# A minibinder against an SRPBCC domain protein

Target, an SRPBCC domain-containing protein from a Leptospiraceae bacterium: MYETIEQEIQLSAETDLVFDALTSSRSFSAFSGAPAEIDAVPGGAFKCFGGQIEGRNLEVNDRRQLIQAWRVKDWPAGMYSLVRFQLEPIDSGTRLRLLQEAPGEAAEHLKSGWSAMYFEPLKQFLEST

Starting binder, 65 residues: MFTEEEIEEARLVARVSRKFNTTLKVAKSFVAIRLGLTDEEAAEKLKDYVRISPEYPEEIAKGLQ

The site lies mostly on the target's strands. Binder helix 1 covers target L82, R84 and L99, with R15 and K19 forming salt bridges to target E101. A loop leads past target E59 and I67 into helix 2, which lies across target L58, A69 and Y80 and reaches Y2. All structures and binding effects here are computed, and none is measured.

## 1. F20->Y

F20->Y, in binder helix 1, leaves predicted binding about level with the starting design, which remains the baseline. Tyrosine keeps the ring against target L82, R84, L99 and E101, and trades a backbone hydrogen bond with R84 for hydrogen bonds to the backbone of L99, Q100 and E101. Other polar contacts come and go, including the loss of binder K19's salt bridge, so gains and losses may cancel.

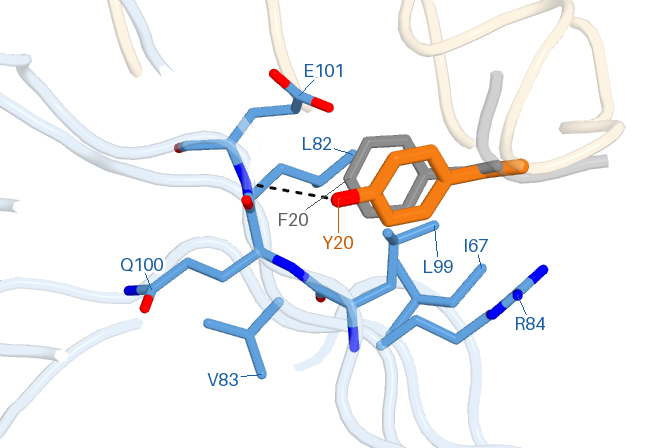
F20->Y near target L82, R84, L99 and E101, with the old side chain gray, the new one orange and target residues blue. Here and below, any dashes link polar atoms that lie close in one sampled model; a bond that most other predictions lack is treated as absent in the text.

## 2. R34->F

R34->F, in helix 2, is predicted to impair binding severely and is dropped. Arginine hydrogen-bonds to target Y2 and lies against Y2 and Y80. A phenyl ring might seem a natural partner for tyrosines, but it is rigid and uncharged, and the variant has no reliable binding pose.

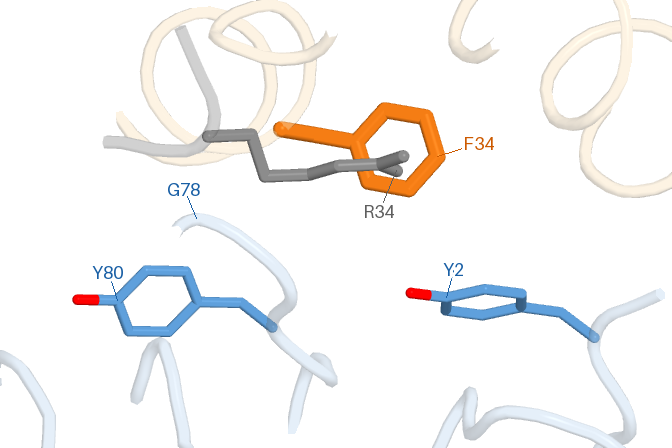
R34->F with target Y2, G78 and Y80.

## 3. R34->L

R34->L also comes out behind in the prediction, though less drastically. Again the binder cannot be placed with confidence, so there are no new contacts to read. With both an aromatic and an aliphatic replacement falling short, the position probably needs arginine's reach or charged tip. R34 stays.

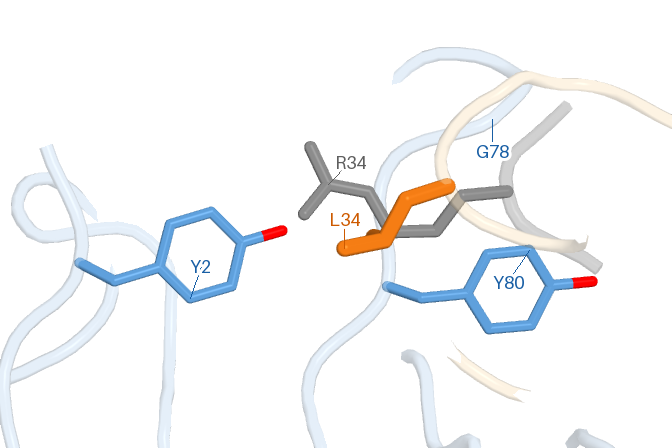
R34->L with target Y2, G78 and Y80.

## 4. V16->L

With V16->L in helix 1, computed binding goes up, and this becomes the baseline. Both side chains touch target L82, and binder F20 now also reaches target Q100. Leucine is longer and better suited to a helix than valine, so it plausibly fits this hydrophobic contact more snugly.

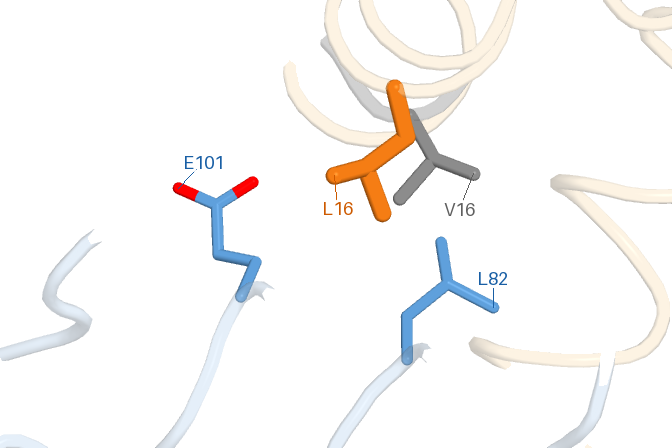
V16->L beside target L82 and E101.

## 5. V26->A

V26->A, in helix 2, makes little difference to predicted binding and is not kept. Alanine still meets target L58, suggesting that a methyl group is enough here.

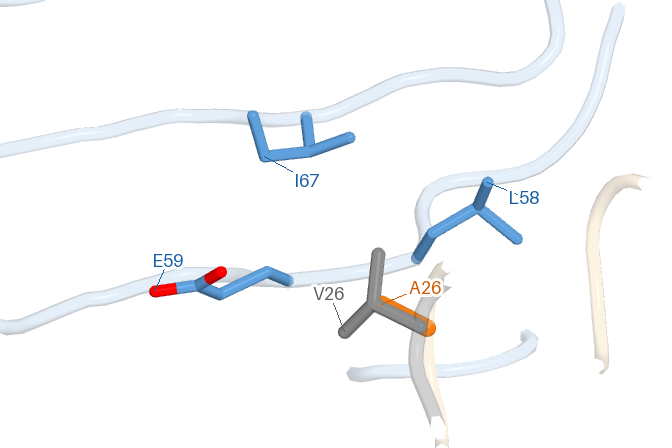
V26->A facing target L58, E59 and I67.

## 6. R15->Y and F20->G

R15->Y with F20->G, both in helix 1, scores below the baseline and is discarded. Binder position 15 exchanges its salt bridge to target E101 for contact with Y2. Glycine keeps the backbone hydrogen bond to target R84 but gives up all the ring's packing, from L82 across to E101. Binder K19 and T22 lose polar contacts too. The missing ring is a likely cause, but the pair does not separate the mutations.

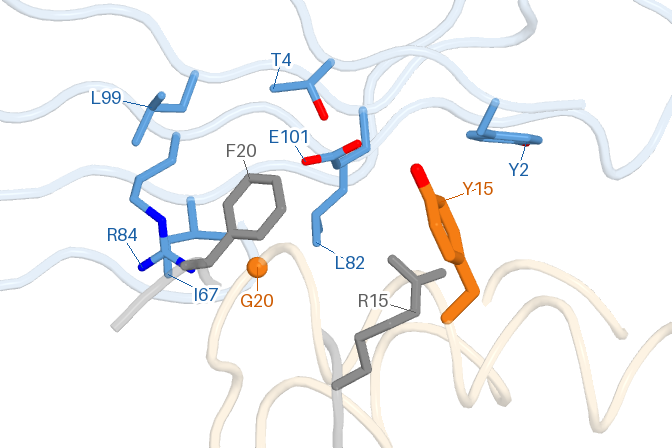
R15->Y and F20->G with target Y2, L82, R84, L99 and E101.

## 7. K28->G and R34->K

K28->G with R34->K, both in helix 2, is predicted to improve binding greatly, and both are carried forward. Binder position 28 has no persistent target contact before or after. Lysine at 34 retains the hydrogen bond to target Y2 and the packing against Y80, while binder V26 gains contact with target E59. These small shifts do not explain so large a gain.

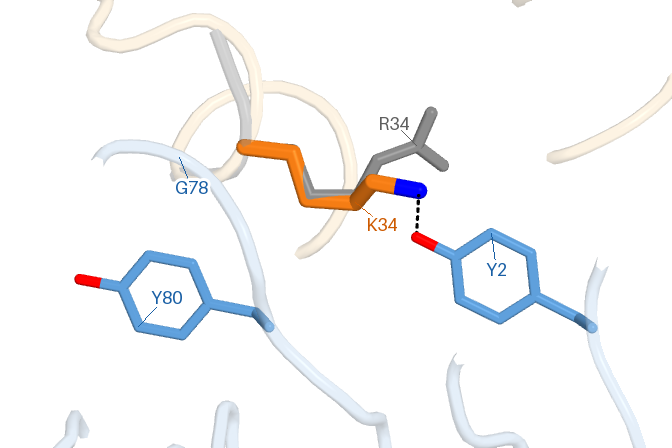
R34->K with target Y2, G78 and Y80.

## 8. K34->R

Restoring arginine with K34->R leaves computed binding essentially unchanged, so K34 stays. Arginine rests against target Y2 and Y80 without the hydrogen bond, suggesting that a long, positively charged side chain matters more than that particular bond. The reversal also points to G28 as the main source of the previous gain, perhaps through a subtle change in how helix 2 sits.

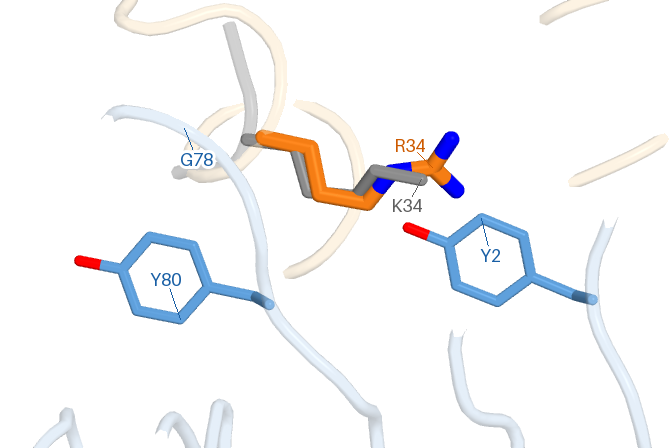
K34->R with target Y2, G78 and Y80.

## 9. L16->R

L16->R, in helix 1, is predicted to destabilize the complex heavily and is rejected. Leucine sits against target L82 and E101, whereas the arginine variant yields no dependable pose. Although E101 offers a possible salt bridge, pressing a charge against L82 probably costs more than it could return.

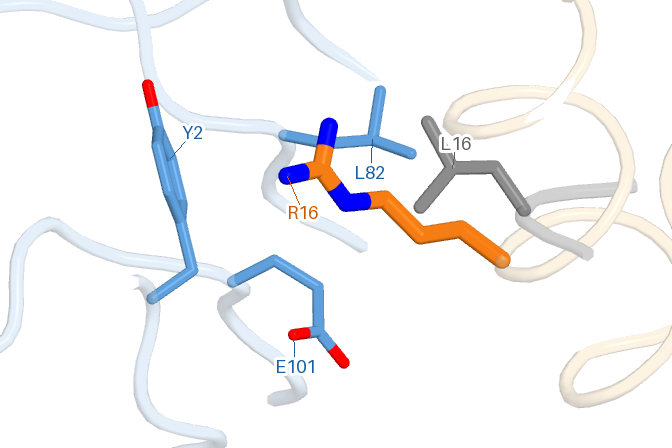
L16->R near target Y2, L82 and E101.

## 10. F20->Q

Computed binding goes down sharply with F20->Q, so phenylalanine is retained. Glutamine preserves the backbone hydrogen bond to target R84 but loses the packing against L82, V83, R84, L99, Q100 and E101. Binder T22 also lets go of target E59 and I67. Since tyrosine is tolerated, the aromatic ring appears to be what anchors this region.

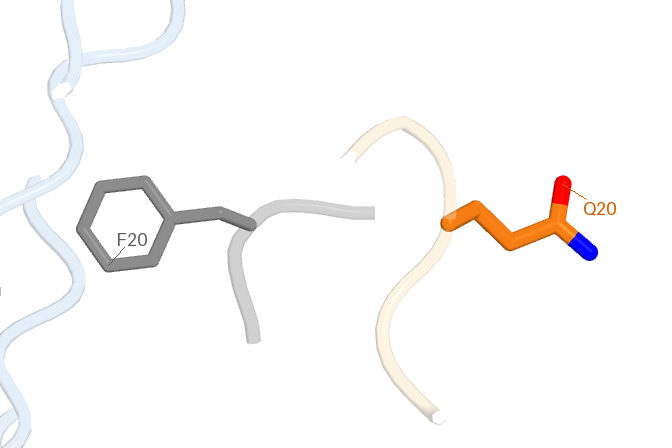
F20->Q, with the old binder laid onto the new pose and no target residue close enough to draw.

## 11. S29->W

S29->W, in helix 2, comes out ahead in the prediction and becomes the baseline. Serine only grazes target L58, whereas tryptophan lies against it and extends to P42 and G43 in the target. A salt bridge also appears between binder D39, in helix 3, and target R56. The indole probably helps by covering nonpolar surface that serine leaves open.

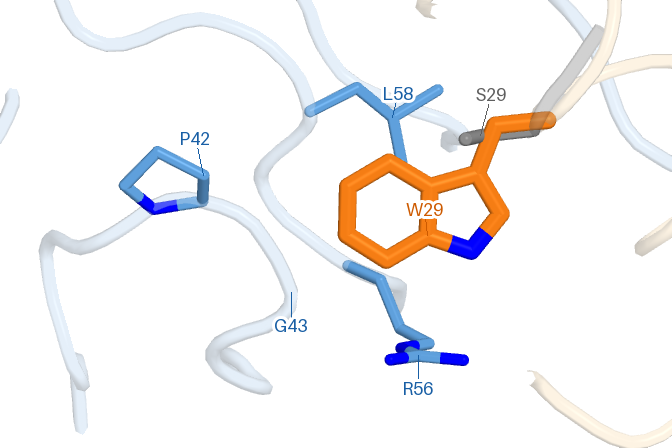
S29->W with target P42, G43, R56 and L58.

## 12. N21->H

N21->H, in the loop after helix 1, scores about even with the baseline and is not adopted. Both residues hydrogen-bond to target Q65 through the backbone, which may be why the side chain matters little.

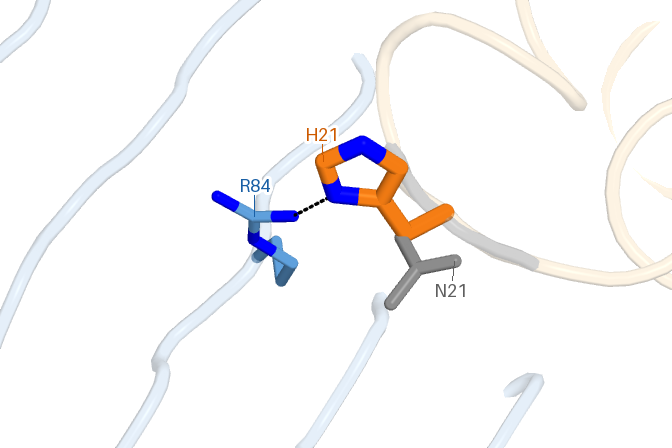
N21->H near target R84.

## 13. A43->E and L64->E

A43->E in binder helix 3, together with L64->E in helix 4, has no clear effect on predicted binding. Neither position holds a lasting contact with the target before or after, consistent with the added charges lying outside the interface. The baseline stands.

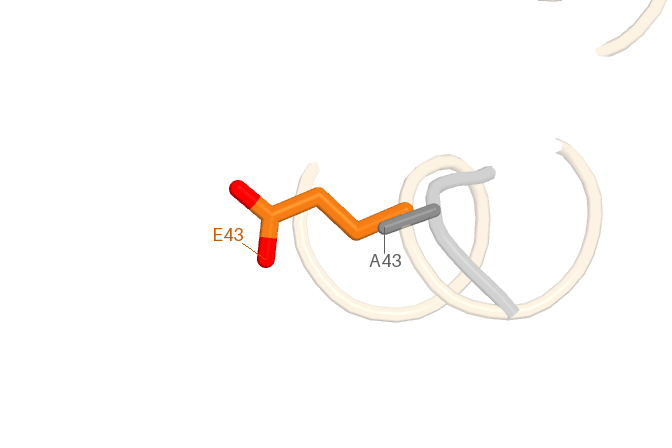
A43->E, with no target residue close enough to draw.

## 14. K19->H

Computed binding holds roughly steady with K19->H in helix 1, and lysine is kept. Histidine still touches target T4 and L99 but loses the hydrogen bond to T4 and the salt bridge to E101. Those bonds seem to add little, perhaps because water competes for them.

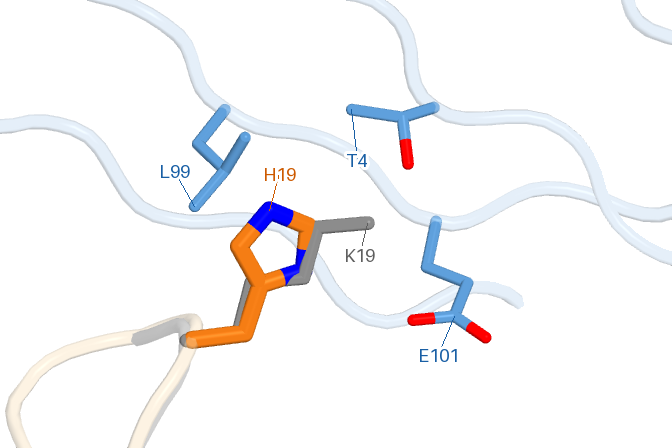
K19->H with target T4, L99 and E101.

## 15. V26->A and W29->L

V26->A with W29->L, both in helix 2, is about neutral in the prediction and is not carried forward. Alanine gives up target E59 and I67, and leucine gives up P42 and G43, but both still touch L58. Covering L58 may therefore matter more than tryptophan's full reach, although leucine is not tested alone.

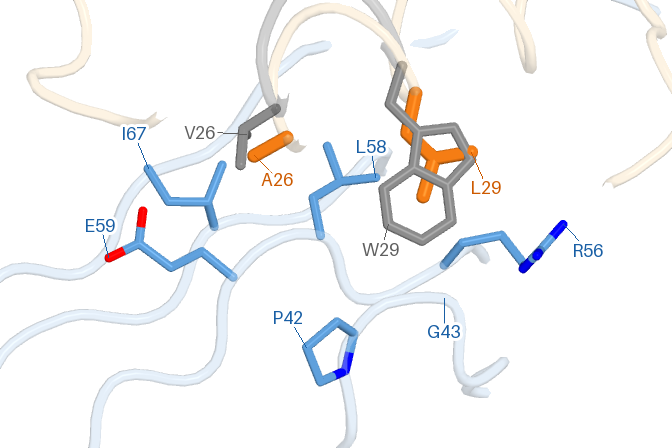
V26->A and W29->L with target P42, G43, R56, L58, E59 and I67.

## 16. L16->G and I33->Q

L16->G in helix 1 with I33->Q in helix 2 scores far below the baseline and is dropped. No trustworthy pose remains. Glycine removes the side chain covering target L82, while glutamine puts a polar group where isoleucine meets target A69 and Y80. Either could be responsible, or both.

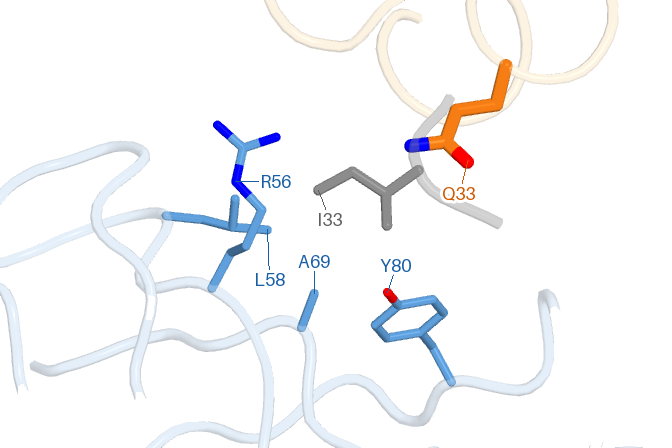
I33->Q near target R56, L58, A69 and Y80, with the variant laid onto the earlier design's pose.

## The final design

The best design is variant 11, carrying V16->L, K28->G, S29->W and R34->K. It is predicted to bind far better than the start, with a confidently modelled interface.

Final binder: MFTEEEIEEARLVARLSRKFNTTLKVAGWFVAIKLGLTDEEAAEKLKDYVRISPEYPEEIAKGLQ

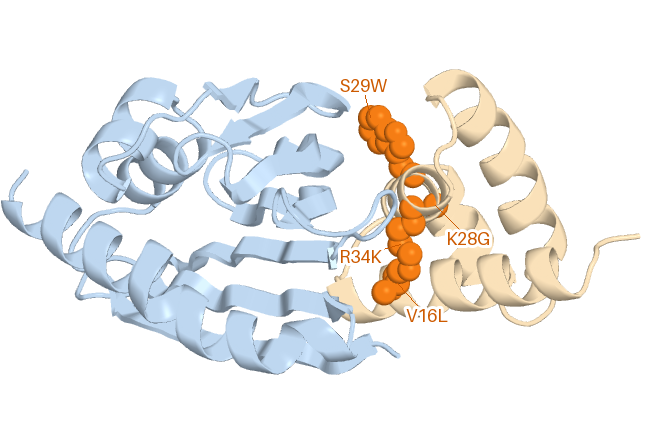
The final complex, with the target pale blue, the binder pale orange and side chains that differ from the start as orange spheres.

## What this target wants

The predictions favor nonpolar coverage of the target's strands: leucine at binder position 16 against target L82, an aromatic ring at 20 over L82, R84 and L99, and a sizeable hydrophobic residue at 29 against L58. Binder F30 and I33 cover target A69 and Y80, though neither is tested alone. Position 34 favors lysine or arginine beside target Y2 and Y80, and glycine at 28 appears beneficial for reasons the contacts do not reveal.

Binder positions 19, 21 and 26 tolerate the substitutions tried. The predictions argue against arginine at 16, losing the ring at 20, phenylalanine or leucine at 34, and stripping the hydrophobic side chains from 16 and 33 together.